# Editing a helical minibinder against BUD31

The target was Protein BUD31 homolog, a small eukaryotic protein associated with the spliceosome.

Target sequence: MPKVRRSRKPPPEGWELIEPTLDELDQKMREAETEPHEGKRKVEALWPIFKIHHQKSRYIFDLFYRRKAISRELYEYCLKEGIADKNLIAKWKKQGYENLCCLRCIQTRDTNFGTNCICRVPKSKLEEGRIVECVHCGCRGCSG

Starting binder, 64 residues: PSSREIMKKRMKEVIEEFAEELDSADEEGRERLREDLEILKQFVEAFGDEELLEAVEDLMERLQ

Structure prediction before any mutation:
Amino acid sequence: MPKVRRSRKPPPEGWELIEPTLDELDQKMREAETEPHEGKRKVEALWPIFKIHHQKSRYIFDLFYRRKAISRELYEYCLKEGIADKNLIAKWKKQGYENLCCLRCIQTRDTNFGTNCICRVPKSKLEEGRIVECVHCGCRGCSG
Amino acid sequence: PSSREIMKKRMKEVIEEFAEELDSADEEGRERLREDLEILKQFVEAFGDEELLEAVEDLMERLQ
Repeated sequence: MPKVRRSRKPPPEGWELIEPTLDELDQKMREAETEPHEGKRKVEALWPIFKIHHQKSRYIFDLFYRRKAISRELYEYCLKEGIADKNLIAKWKKQGYENLCCLRCIQTRDTNFGTNCICRVPKSKLEEGRIVECVHCGCRGCSG
Repeated sequence: PSSREIMKKRMKEVIEEFAEELDSADEEGRERLREDLEILKQFVEAFGDEELLEAVEDLMERLQ
């Protein structure tokens, strides 16, 4: 049964400080829903939506781990409510994955010869002017 | 509507587009759909909705 959302228990302290940014990203997601994807693969229609999802997750990650600006309680609330992606954040804590765009880019079973996605190649290893684009989420490079 | 509702609606629309294309796909088209459905499954898994995941897995089963 779908759950009716209403004012349950209040969000943890500090929610009002991050809500405007989250609302702005949610508005961008609503705008992206109506963007055309003509002439593109069907999955590319999802790239803008998931880019914003990544941005929301990055915002929460930076606030908690980098800036230490939110409590653990608020951070965990964001994970439980699906505001931030717990699995992606877990990878960002590992050396070399600090900027990972999505989990598929490191699943070698989905690439020829068991290699990571092209978006994982450092720009210093690419020809000058070469533009890379993640086949899974449209990221322009996330090695790190 | 909330951002999760928007994401779910968009993913449902894409799943439906896959289902419609599968009904008329030849073998070459089925191969491309299989590849793209693996990508769609990744999006749905990251989103965390059981209804959508079941829908994607049903489509993948039709392509086996």

The site was mostly helical. It combined nonpolar target residues (M29, V43, L46, W47, I49, F50) with acidic ones (D26, E33, D110) and basic ones (R41, K42, K56, R104), and the binder met it with helices 1 and 2. All structures and binding effects here were computed, not measured. Each mutant was compared with its parent sequence, the best design up to that point.

## E38D

According to the prediction, the E38D mutant bound about as well as the parent sequence, which was retained. Binder E38, on helix 2, had only grazed target R104 and R109, so shortening it probably sacrificed little, although the mutant's placement was uncertain.

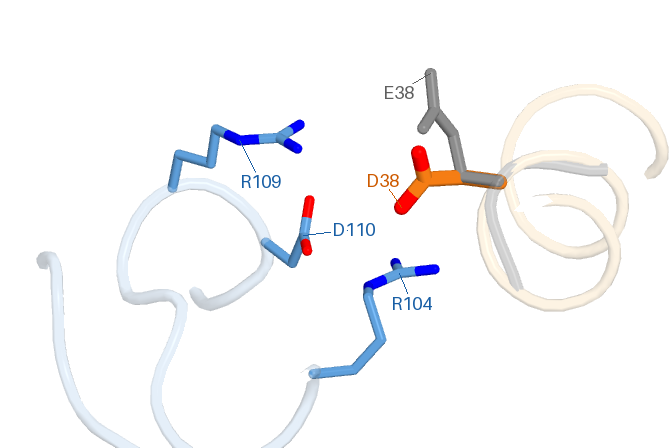
E38D laid onto the earlier pose, with the old side chain gray, the new one orange, and target R104, R109 and D110 blue. The close-ups each come from a single predicted structure, whose polar contacts are dashed; the description keeps to bonds found in a majority of the models.

## M7S/D36V/Q42E/F43D

M7S/D36V/Q42E/F43D was a predicted loss for binding and was dropped. In the binder, M7 had rested against target M29, I49 and H53, and F43 against target L46 and F50. Binder D36 had paired with target R41, and binder Q42 had hydrogen-bonded to target R104. Making nonpolar contacts polar plausibly hurt, but no reliable pose emerged to support this.

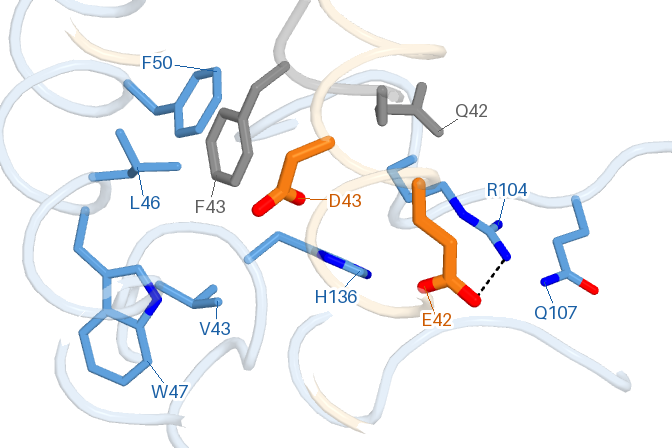
F43D and Q42E with target L46, W47, F50 and R104.

## D36Y/E38T/I39Y/F43W

According to the structural model, D36Y/E38T/I39Y/F43W decreased binding, and it was discarded. All these edits lay on binder helix 2, where I39 had touched target V43 and H136. The larger aromatic rings may have crowded this face, though their positions could not be established.

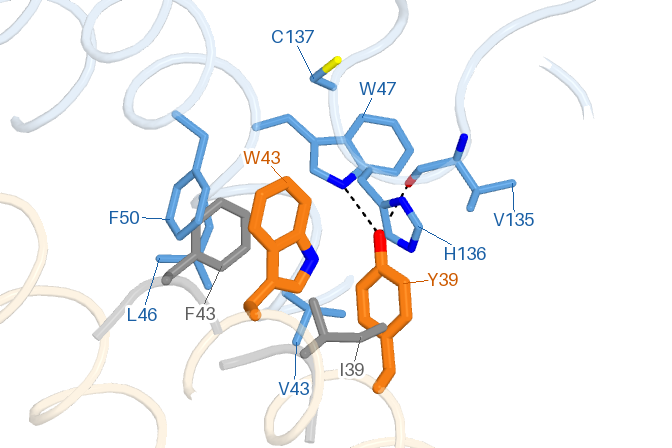
I39Y and F43W with target V43, L46, F50 and H136.

## K9A

Between the parent sequence and the K9A mutant, neither was predicted to bind better, so the parent stayed. On binder helix 1, alanine gave up the lysine's salt bridge to target E33, suggesting that this pair contributed little. Charge pairs often gain little over interacting with water.

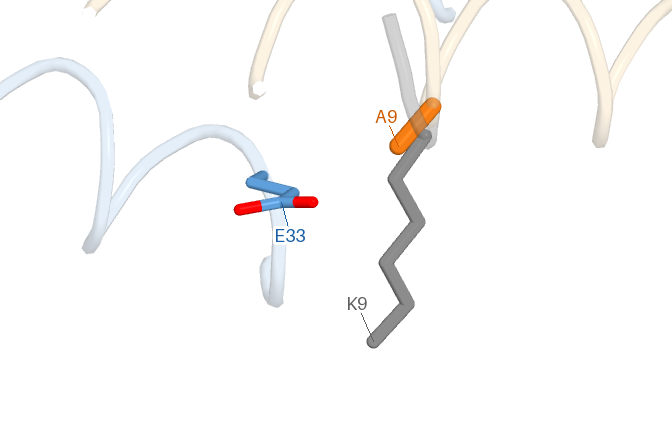
K9A with target E33.

## I6T/K9Q/R10N/L40F

The I6T/K9Q/R10N/L40F mutant was predicted to bind worse than the parent sequence and was set aside. Binder I6 had lain against target M29, R30 and E33, while binder R10 had reached target H37 and L46. Threonine offers less nonpolar surface and asparagine less reach, which may explain the loss, but the mutant had no dependable pose.

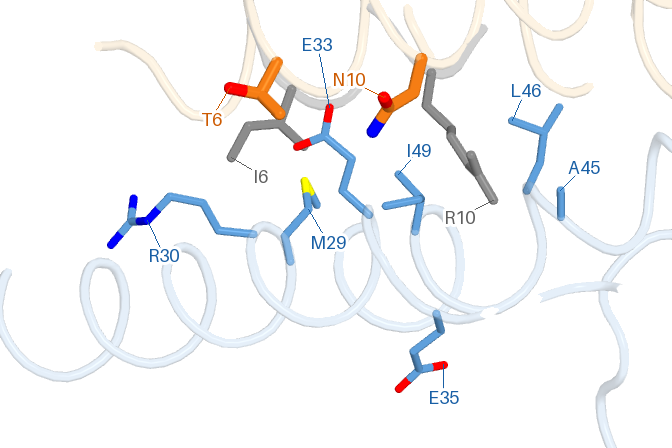
R10N and I6T laid onto the earlier pose, with target M29, R30, E33 and L46.

## I6V/E21D/Q42N

I6V/E21D/Q42N was computed to be binding-neutral and was not adopted. Each edit shortened a contacting side chain: binder I6 at target M29, binder E21 at target K42, and binder Q42 at target L103 and R104. Preserving their chemistry may have sufficed, although the new contacts remained unresolved.

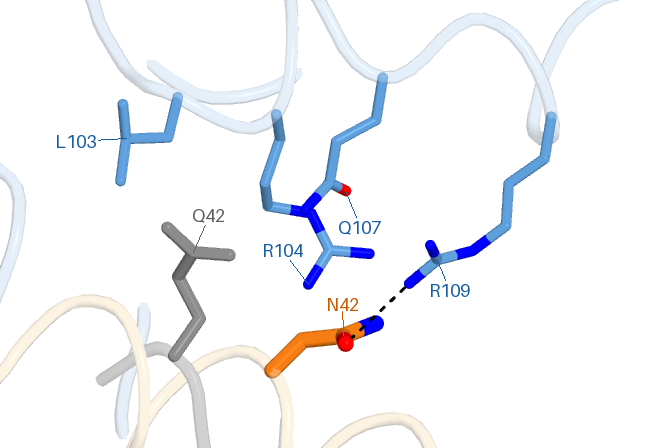
Q42N with target L103, R104, Q107 and R109.

## R4K/M7V/V14E/E21Q

In the model, R4K/M7V/V14E/E21Q weakened binding, leaving the parent sequence in place. Binder V14, on helix 1, had sat against target K42 and L46, and binder E21 had formed a salt bridge with that lysine. Placing a charge beside leucine and neutralizing the bridge were possible costs, neither of them isolated nor backed by a trustworthy pose.

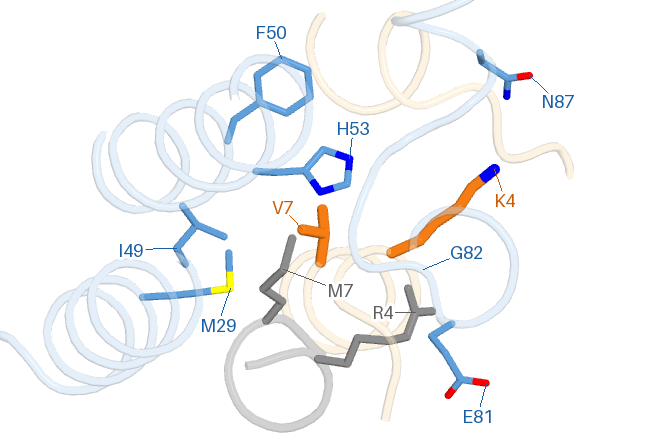
M7V and R4K with target M29, I49, H53 and E81.

## I39E/K41R/Q42G

Of the parent sequence and the I39E/K41R/Q42G mutant, the better predicted binder was the mutant, by far, and it became the parent. On helix 2, binder E39 kept the isoleucine's contact with target V43 while adding a salt bridge to target R41 and a hydrogen bond to target W47. Glutamate suits such a spot because its stem can pack while its tip meets polar partners.

Binder G42 gave up the glutamine's hydrogen bond to target R104. The binder's new R41 approached the like-charged target R109, which also gained a salt bridge from binder E45. E39 looked the likeliest contributor, but no mutant isolated it.

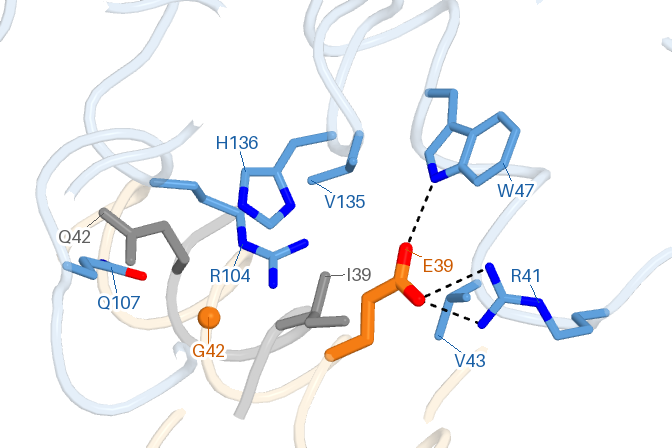
I39E and Q42G with target R41, V43, W47 and R104.

## D36M

D36M was a loss for predicted binding and was rejected. Binder D36, on helix 2, had formed a salt bridge with target R41, whereas methionine merely brushed target R41 and V43. This arginine apparently favored an acidic partner.

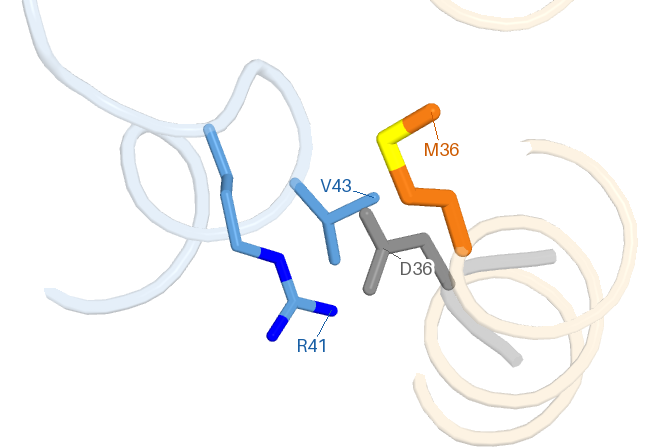
D36M with target R41 and V43.

## S3D

According to the structural model, S3D increased binding, and it was carried forward. At the start of binder helix 1, serine had hydrogen-bonded to target K56. Aspartate made this a salt bridge and added a hydrogen bond to target H53, seemingly outweighing repulsion from nearby target D26.

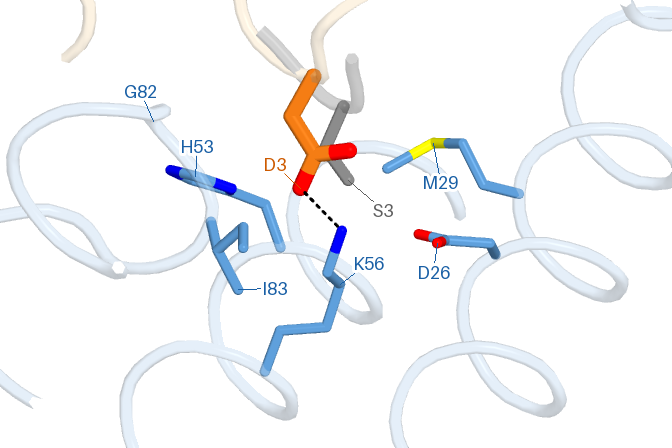
S3D with target D26, H53 and K56.

## M7R/E21D/E38V/F43K

Against the M7R/E21D/E38V/F43K mutant, the parent sequence was much the better predicted binder and was kept. Binder F43 had nestled among target L46, W47, F50 and R104. Lysine retained only L46 of these, adding a hydrogen bond to the target H136 backbone. Binder R7 kept the methionine's neighbors, target I49, F50 and H53. Bringing charges against this nonpolar surface was probably costly.

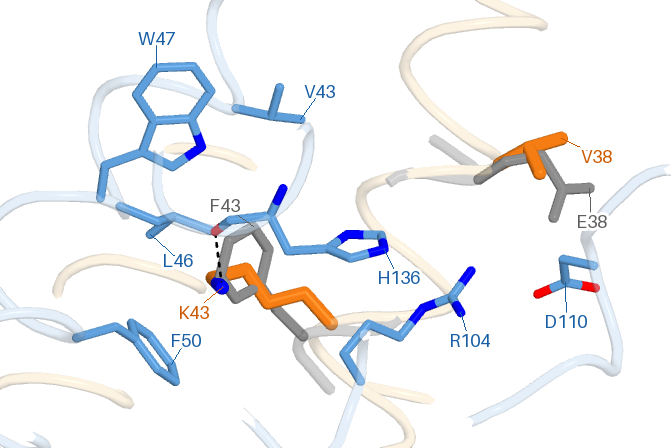
F43K and E38V with target L46, W47, F50 and D110.

## D3E/E21Q/F43V/E45Y

According to the prediction, the D3E/E21Q/F43V/E45Y mutant bound far worse than the parent sequence, and it was dropped. It lengthened the acid facing target K56, removed charges paired with target K42 and R109, and took away the ring beside target F50. The mutant could not be placed reliably, and these possible costs could not be separated.

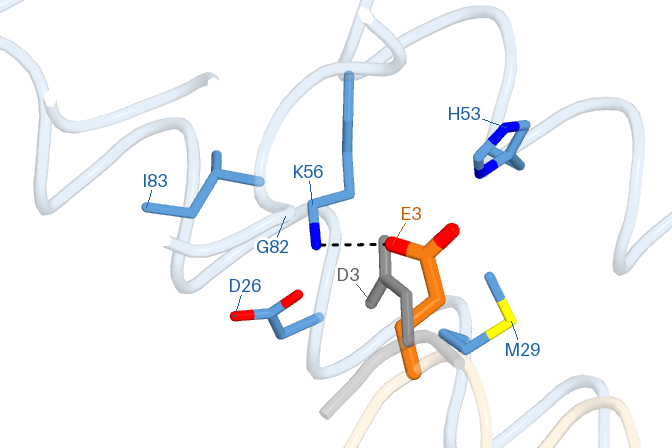
D3E with target D26, H53 and K56.

## D3Q

D3Q was a computed loss for binding, so aspartate stayed. Binder Q3 still hydrogen-bonded to target H53 and touched target K56, but formed no salt bridge. Together with the serine comparison, this suggested that the negative charge mattered.

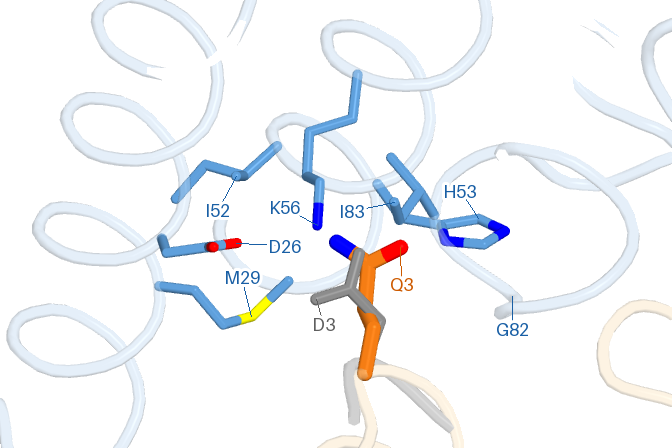
D3Q with target M29, H53 and K56.

## M7R/R10P/E45P

M7R/R10P/E45P sharply decreased modelled binding and was discarded. Binder position 7 lost target I49 and F50, position 10 lost target L46, and position 45 lost its bridge to target R109. Binder D3 also lost contact with target H53. Proline cannot donate a backbone hydrogen bond, so both interface helices may have been disturbed.

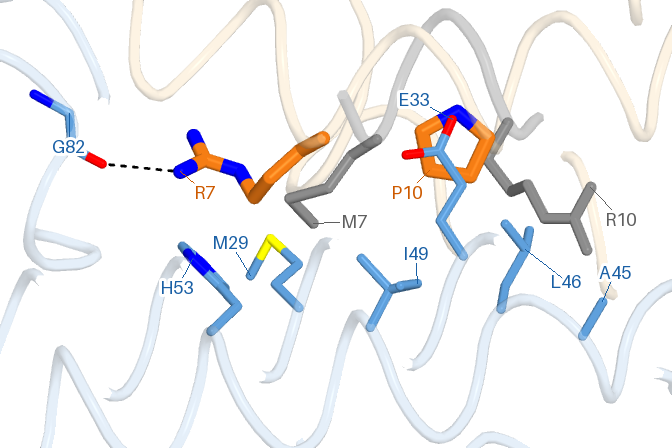
R10P and M7R with target E33, L46, I49 and H53.

## P1Q/K9R/R10K/E54Q

Of the parent sequence and the P1Q/K9R/R10K/E54Q mutant, the mutant was predicted to bind better, and it became the parent. Binder R9 formed a salt bridge with target E33, which K9 had only skimmed in this parent. Binder K10 kept the arginine's contact with target L46, added target I49 and hydrogen-bonded to the target E33 backbone. Binder positions 1 and 54 made no lasting contact before or after. The neutral K9A result hinted that position 10 mattered more, but this was not tested separately.

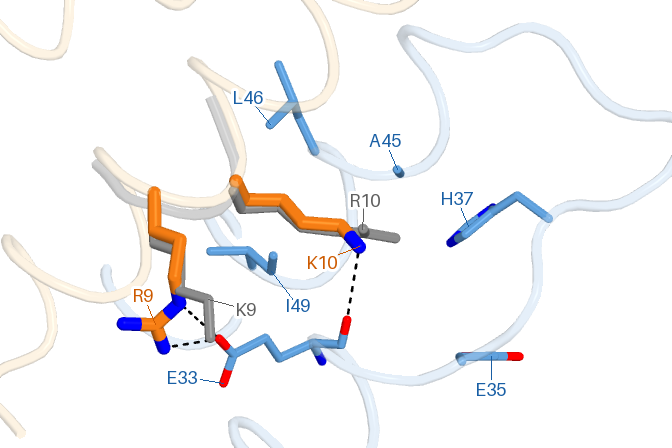
R10K and K9R with target E33, L46 and I49.

## M7Y

M7Y was neutral for predicted binding, and methionine was retained. On binder helix 1, tyrosine kept target I49 but exchanged target F50 and H53 for M1 and L46. Binder R4 also gained contact with target M1, while binder D36 lost its bridge to target R41 and binder E39 its hydrogen bond to target W47. The gains and losses may have balanced.

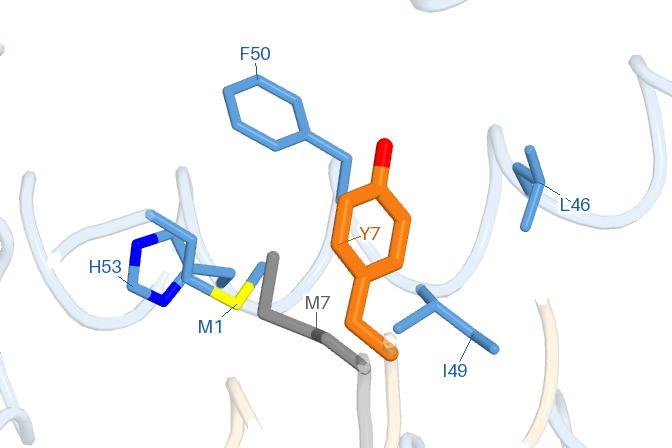
M7Y with target M1, L46, I49, F50 and H53.

## The resulting design

The best design combined I39E/K41R/Q42G, S3D and P1Q/K9R/R10K/E54Q. It was predicted to bind far better than the start, with a confidently modelled interface.

Final sequence: QSDREIMKRKMKEVIEEFAEELDSADEEGRERLREDLEELRGFVEAFGDEELLQAVEDLMERLQ

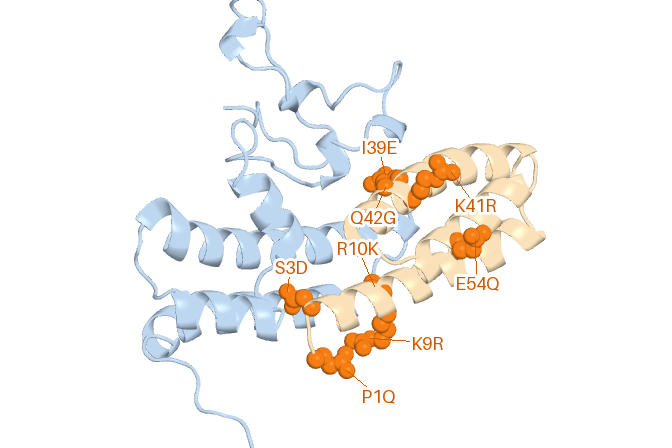
The final complex, with the target pale blue, the binder pale orange and side chains that differ from the start as orange spheres.

## What this target wanted

The predictions favored a nonpolar center, with binder M7, M11, V14 and F43 covering the patch around target L46, I49 and F50, and binder I6 beside target M29. Binder position 7 tolerated tyrosine. Every mutant replacing F43 fared worse, though always alongside other edits.

Around this center, they favored acids facing the target's bases. Single edits supported aspartate at binder positions 3 and 36, opposite target K56 and R41. Binder E39, reaching target R41 and W47, and basic R9 and K10, beside target E33, had support only from combined edits.

The predictions argued against neutralizing binder D3 or D36. Less directly, they also disfavored charges at binder positions 7, 14 and 43, several bulky aromatics added together on helix 2, and prolines within the interface helices.